# Design review: a minibinder against a heavy-metal-associated domain

The target is a heavy-metal-associated domain-containing protein from Eubacteriales.

Target sequence: MKAVLKVSGMNDSTDIREIQNVISEIEGIIASEVALKKKEVTIIYNNMYVELESIIGRIEDLGYTVI

Starting binder, 79 residues: SRAEFVKEAKEALRKFFRRGNEENTYLNYKDPGEAGIEIVKEYLKEKGGSPEELTEEEKEIVRELVKEVLAEIKAEANQ

Structure prediction before any mutation:
């Protein structure tokens, strides 16, 4: 499964690192990409292990907003 | 059609893995072969004709292509 999320509040490499770290902790994540200029997070995941809403929730818990 | 598969798969893999060289772009993956297989599946699905699963032969081809693409990118990063 592939999802492209618009994420507001990402401003620098610290934000990228925080988002990538929390995503990497989730079981079922295969790959992730953060594009800071586009404000996008692309996630490749196995939906047998995790739902997209759970991934979104983890990002928002850090203080970012997923559009 | 094997040649067509290889061409399209390599294009999809390059598009994804080369983005790690772009400014303000950050890539993460645990297993590049597994990531490559999923990337190719999604790319072909977007083109409107691929089955949901690759054959074992296609998966092995993708694993080899990922090694080639990552070696190209690694060489570029060491410049």
């Amino acid at each position: 499964m592939k999802a492209v999320l618009k994420v507001s509040g990402m401003n620098d490499s610290t934000d990228i690192r925080e988002i990538q770290n929390v995503i990497s902790e989730i079981e079922g994540i295969i790959a992730s990409e953060v594009a800071l200029k586009k404000k996008e997070v692309t996630i490749i995941y196995n939906n047998m292990y995790v739902e997209l809403e759970s991934i979104i929730g983890r990002i928002e818990d850090l203080g970012y907003t997923v559009i | 059609s094997r040649a067509e598969f290889v061409k399209e798969a390599k294009e999809a893999l390059r598009k994804f893995f080369r983005r790690g060289n772009e400014e303000n772009t950050y890539l993460n993956y645990k297993d590049p072969g597994e990531a490559g297989i999923e990337i190719v599946k999604e790319y072909l699905k977007e083109k409107g004709g691929s089955p949901e699963e690759l054959t074992e032969e296609e998966k092995e081809i993708v694993r080899e292509l990922v090694k080639e693409v990552l070696a190209e990118i690694k060489a570029e990063a060491n410049q």

The binder lays a short strand along the target's Ser32 to Leu36 segment, pairing through backbone hydrogen bonds, with target Ile16 and Gln20 on a helix alongside. The binder's first helix reaches target Glu33, and its second crosses target Ile30, Ile44, Met1 and Lys2. All structures and binding outcomes here are computed, not measured. Each design is compared with the reference, the best design up to that point.

## The target's N-terminus and the paired strand

The first design changes binder Glu42 to Arg, where the glutamate rests against target Met1 and Lys2. With this mutation, affinity is predicted to fall sharply, and the starting binder remains the reference. No reliable bound arrangement emerges, so there are no new contacts to read. Repulsion from the positively charged N-terminal region plausibly contributes.

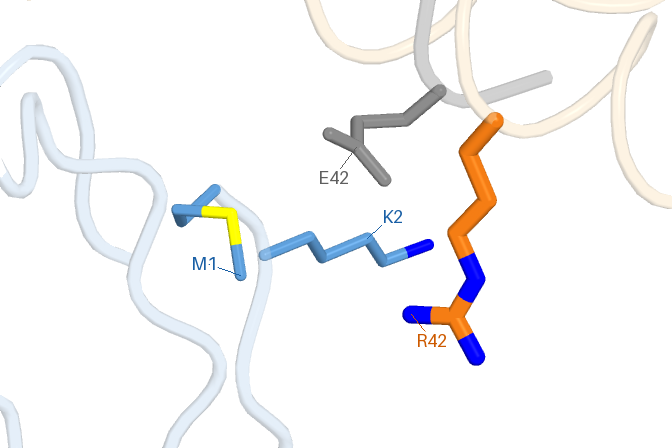
Binder Glu42 to Arg beside target Met1 and Lys2, with the old side chain gray, the new one orange and target residues blue. These views use one predicted model apiece and draw its polar contacts as dashes; the description keeps to bonds found in a majority of the models.

Binder Asn24 to Asp alters a loop residue whose backbone hydrogen-bonds to that of target Leu36. The result is a better predicted binder, which becomes the reference. Asp24 keeps the backbone bond and also touches target Lys37. A negative charge probably suits the neighborhood of target Lys37 and Lys38.

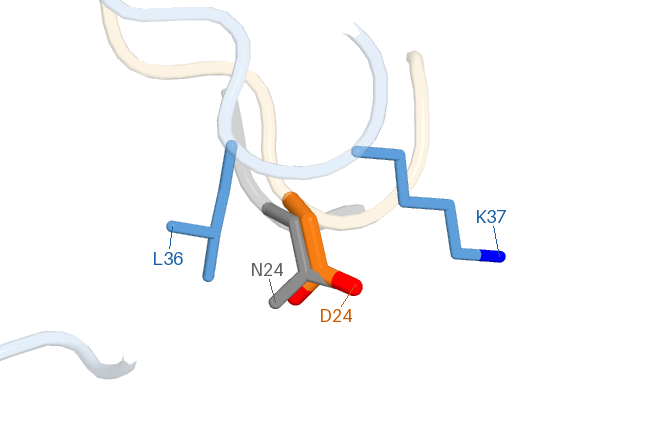
Binder Asn24 to Asp, with target Leu36 and Lys37.

The next design combines binder Arg19 to Lys and Tyr26 to His. The arginine forms a salt bridge with target Glu33, while the tyrosine lies against target Ile16 and uses its backbone to bond with Gln20 and Val34. Predicted affinity is higher, and both mutations are carried forward. Lys19 preserves the salt bridge, and His26 retains the tyrosine's contacts while adding packing and a side-chain hydrogen bond to target Gln20. Those additions may help, but neither mutation can be credited separately.

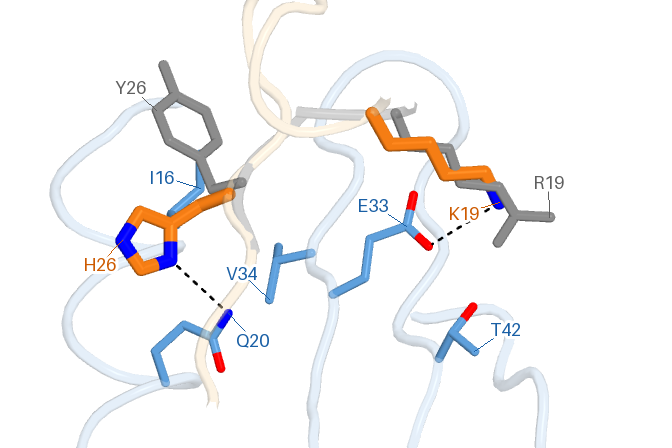
Binder Arg19 to Lys and Tyr26 to His, with target Ile16, Gln20, Glu33, Val34 and Thr42.

Binder Glu46 to Leu replaces a second-helix residue that forms a salt bridge with target Lys2. This design is expected to bind less well than the reference and is set aside. Leucine finds no lasting partner on the target, although binder Phe16 now meets target Ala31. Losing the charge pair is the likely cost.

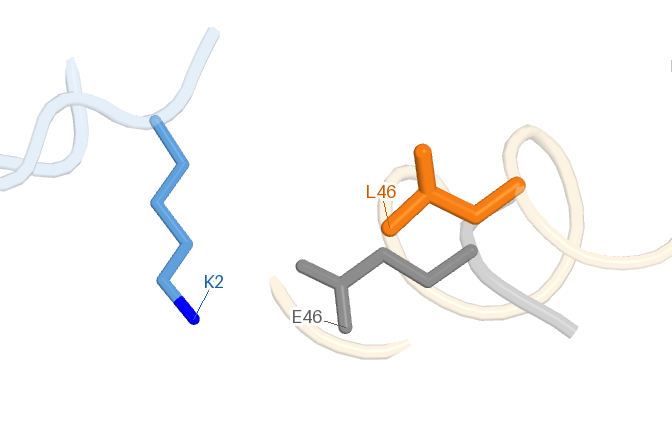
Binder Glu46 to Leu, with target Lys2.

## The binder's strand and its approach loop

Binder Asp24 to Glu lengthens an acid that touches target Leu36 and Lys37. Affinity is predicted to stay about level, so Asp24 remains. Glutamate keeps the backbone bond and packing with target Leu36 but loses contact with Lys37. That suggests the charge matters more than this particular packing.

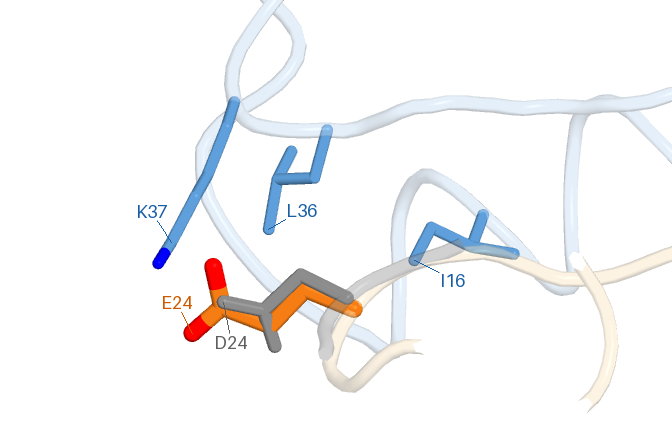
Binder Asp24 to Glu, with target Ile16, Leu36 and Lys37.

Binder His26 to Leu removes a ring that sits against target Ile16 and Gln20 and hydrogen-bonds to the latter. Modelled binding is on par with the reference, which keeps histidine. Leucine preserves the backbone bonds and leans on target Arg17 and Gln20, while several contacts shift elsewhere. The histidine's side-chain hydrogen bond therefore seems dispensable when other packing is available.

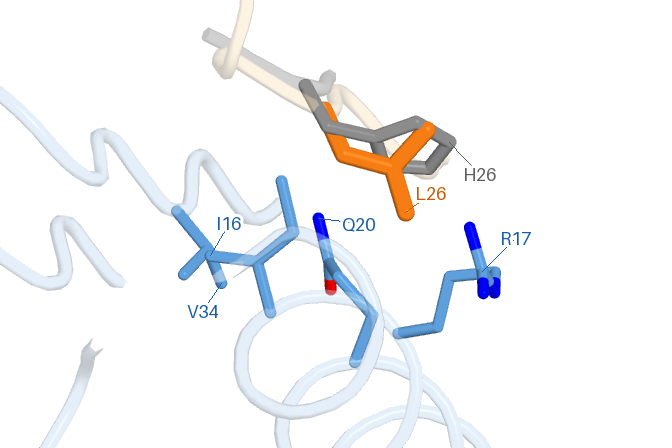
Binder His26 to Leu, with target Ile16, Arg17, Gln20 and Val34.

Binder Asn28 to Phe changes a strand residue whose only steady contact is a backbone hydrogen bond with target Ser32. Its computed affinity is higher, making this design the reference. Phenylalanine keeps that bond and settles against target Ser24 and Ile29. The large nonpolar ring probably buries surface that asparagine leaves uncovered, outweighing contacts lost elsewhere with target Lys37 and Ile44.

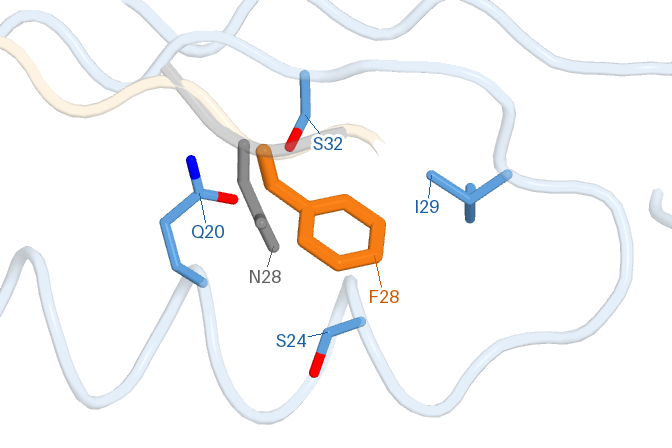
Binder Asn28 to Phe, with target Gln20, Ser24, Ile29 and Ser32.

## The helix behind the interface

Binder Ile73 to Val trims a third-helix residue that has no persistent target contact. The design outperforms the reference in predicted binding and replaces it. Valine also stays clear of the target, although binder Thr25 gains contact with target Ala35. A small adjustment of the binder's fold is possible, but the contacts do not establish a cause.

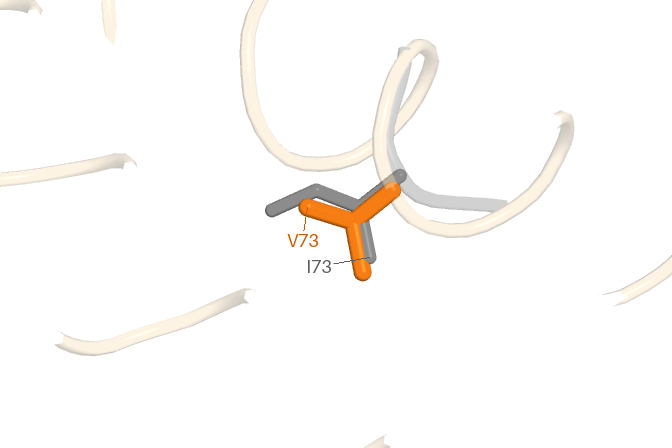
Binder Ile73 to Val, with no target residue near enough to draw.

Binder Glu76 to Ala removes a charge from the same helix, again away from the target. Affinity is expected to hold roughly steady, and the mutation is not kept. Alanine makes no target contact either, and binder Phe16 meets target Ala31 without evident benefit.

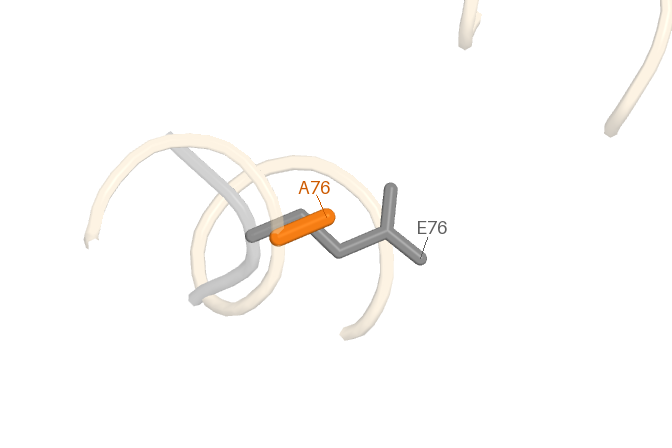
Binder Glu76 to Ala, with no target residue near enough to draw.

## Around target Glu33 and Lys2

Binder Thr25 to Ser takes a methyl group from a strand residue lying against target Glu33 and Ala35. The prediction is a binder comparable to the reference, so threonine stays. Serine gives up that packing and hydrogen-bonds to target Glu33, while binder Asp24 loses its packing against target Leu36. The polar gain may offset the lost surface contact.

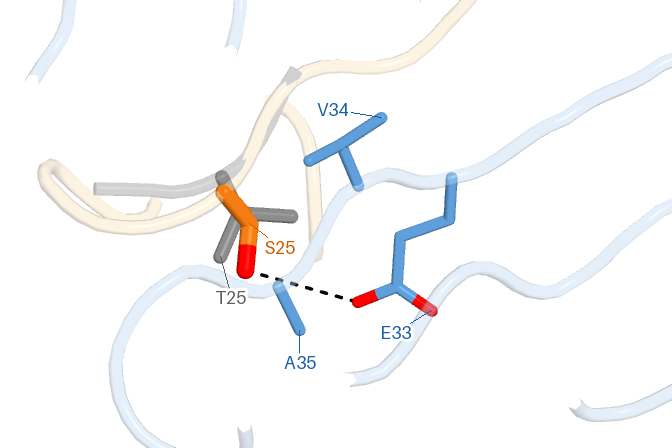
Binder Thr25 to Ser, with target Glu33, Val34 and Ala35.

Binder Glu42 to Asp shortens the acid that touches target Met1 and Lys2 and hydrogen-bonds to the Met1 backbone. Predicted affinity is lower, and Glu42 is retained. Aspartate forms a salt bridge with target Lys2 but no longer reaches Met1, and binder Glu46 loses its own bridge to that lysine. Charge alone appears insufficient: glutamate's length probably lets both binder acids find partners.

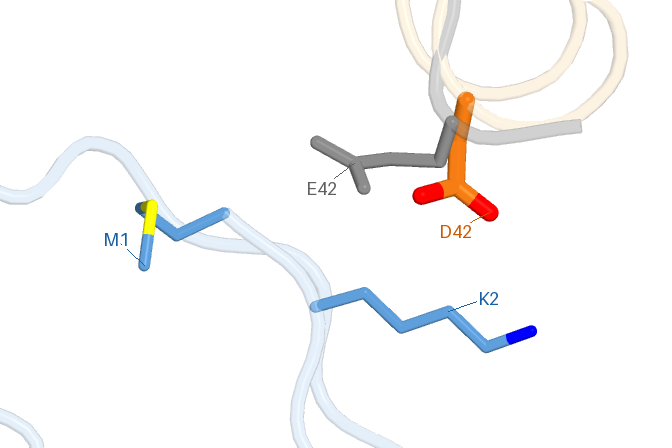
Binder Glu42 to Asp, with target Met1 and Lys2.

Binder Glu46 to Arg reverses the charge of the residue paired with target Lys2. This design falls short of the reference in modelled binding and is dropped. Arginine puts a positive charge near the lysine, and binder Thr25 loses contact with target Ala35. Leucine and arginine both forfeit the salt bridge, the simplest explanation for their shared outcome.

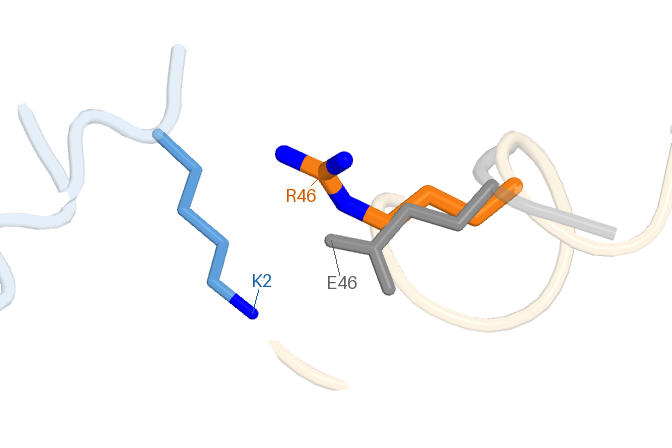
Binder Glu46 to Arg, with target Lys2.

## The strand's end and target Ile30

Binder Leu27 to Asn comes together with Lys30 to Ile. The leucine rests on target Glu33, while the lysine only grazes target Ser24, Ile26, Ile29 and Ile30. With both mutations, affinity is predicted to drop steeply, and neither is kept. Asn27 hydrogen-bonds to target Glu33, the new isoleucine contacts target Ile29 and Ile30, and the binder's loop gains backbone bonds to target Ile30. At the strand's other end, packing against target Ala35 and Leu36 disappears. The strand may be seated differently, but these contacts do not explain so large a loss, and neither mutation can be singled out.

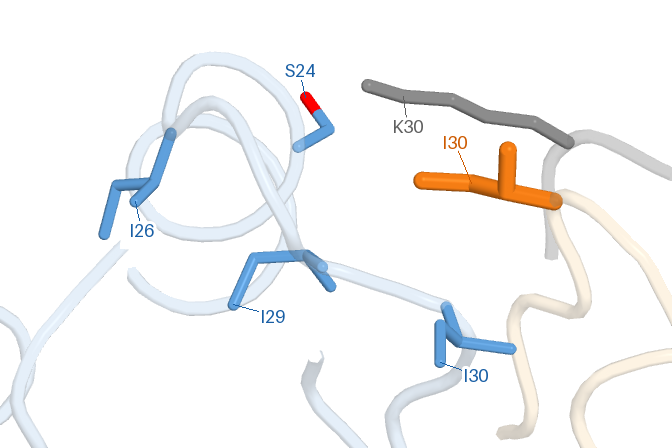
Binder Lys30 to Ile, with target Ser24, Ile26, Ile29 and Ile30.

Binder Glu34 to Ile changes a second-helix residue that just brushes target Ile30. The design is predicted to be a better binder and becomes the reference. Isoleucine touches the same residue just as lightly, so the contacts offer no explanation. A nonpolar side chain may be easier to accommodate than an acid beside this hydrophobic spot.

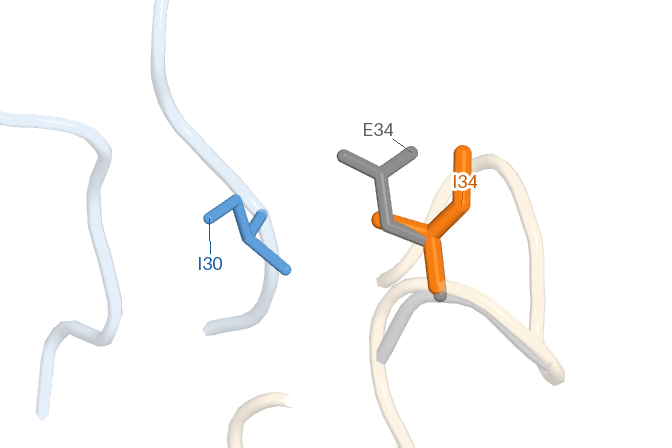
Binder Glu34 to Ile, with target Ile30.

## The start of the binder's first helix

Binder Glu4 to Asp shortens a side chain with no stable target contact. Computed affinity is similar to that of the reference, which is unchanged. Aspartate also lies outside the interface, and added packing between binder Glu46 and target Lys2 brings no apparent advantage.

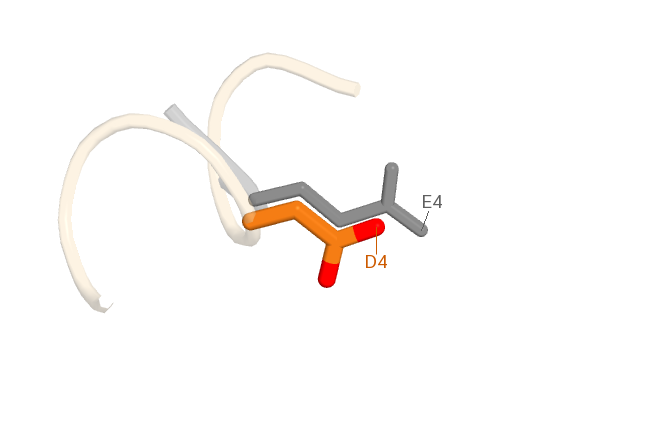
Binder Glu4 to Asp, with no target residue near enough to draw.

Binder Ala3 to Pro alters the neighboring position, also clear of the target. This design roughly matches the reference in predicted binding and is not adopted. Proline gains no target contact, though binder Phe16 again meets target Ala31. Proline is often tolerated in a helix's first turn, which may explain the neutral result.

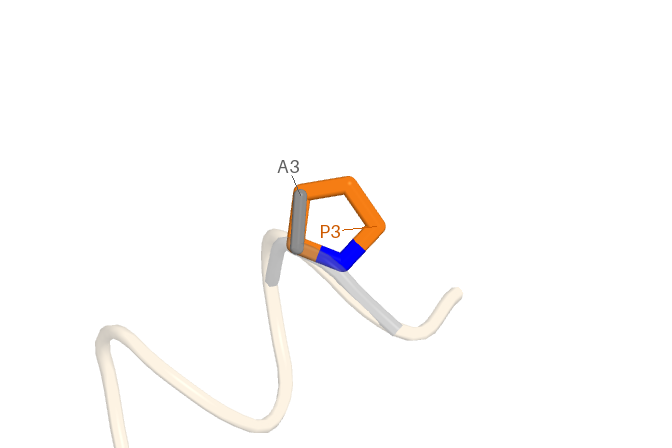
Binder Ala3 to Pro, with no target residue near enough to draw.

## The whole interface

The best design carries Arg19 to Lys, Asn24 to Asp, Tyr26 to His, Asn28 to Phe, Glu34 to Ile and Ile73 to Val. It is predicted to bind far better than the starting binder, and its interface is modelled with confidence.

Final sequence: SRAEFVKEAKEALRKFFRKGNEEDTHLFYKDPGIAGIEIVKEYLKEKGGSPEELTEEEKEIVRELVKEVLAEVKAEANQ

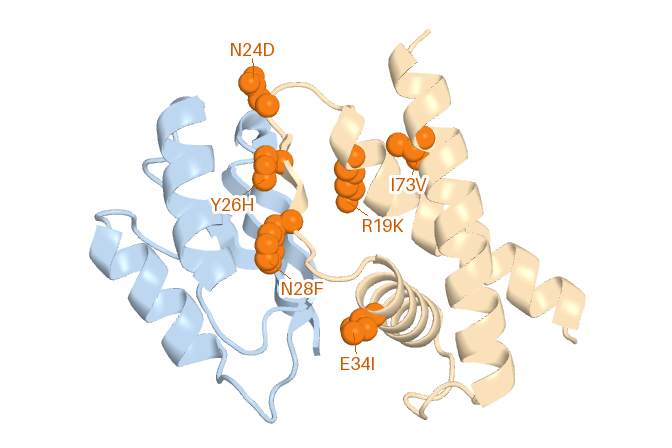
The final complex, with the target pale blue, the binder pale orange and side chains that differ from the start as orange spheres.

The predictions favor a binder whose positions 24, 26 and 28 pair with the backbone of target Leu36, Val34 and Ser32. Along that stretch they favor an acid of either length at 24 and a large nonpolar ring at 28, covering target Gln20, Ser24 and Ile29. Binder position 26 accepts histidine or leucine, and 25 accepts threonine or serine. Binder Lys19 supplies a positive partner for target Glu33, while binder Leu27, Tyr29 and Glu38 rest on target Glu33, Ala31 and Ile30, respectively. Isoleucine at binder position 34 and valine at 73 are also preferred, for less certain reasons.

Facing target Met1 and Lys2, the predictions favor glutamate at both binder positions 42 and 46. They argue against arginine at either position, a shorter acid at 42, leucine at 46, and the combination of Asn27 with Ile30 in the binder.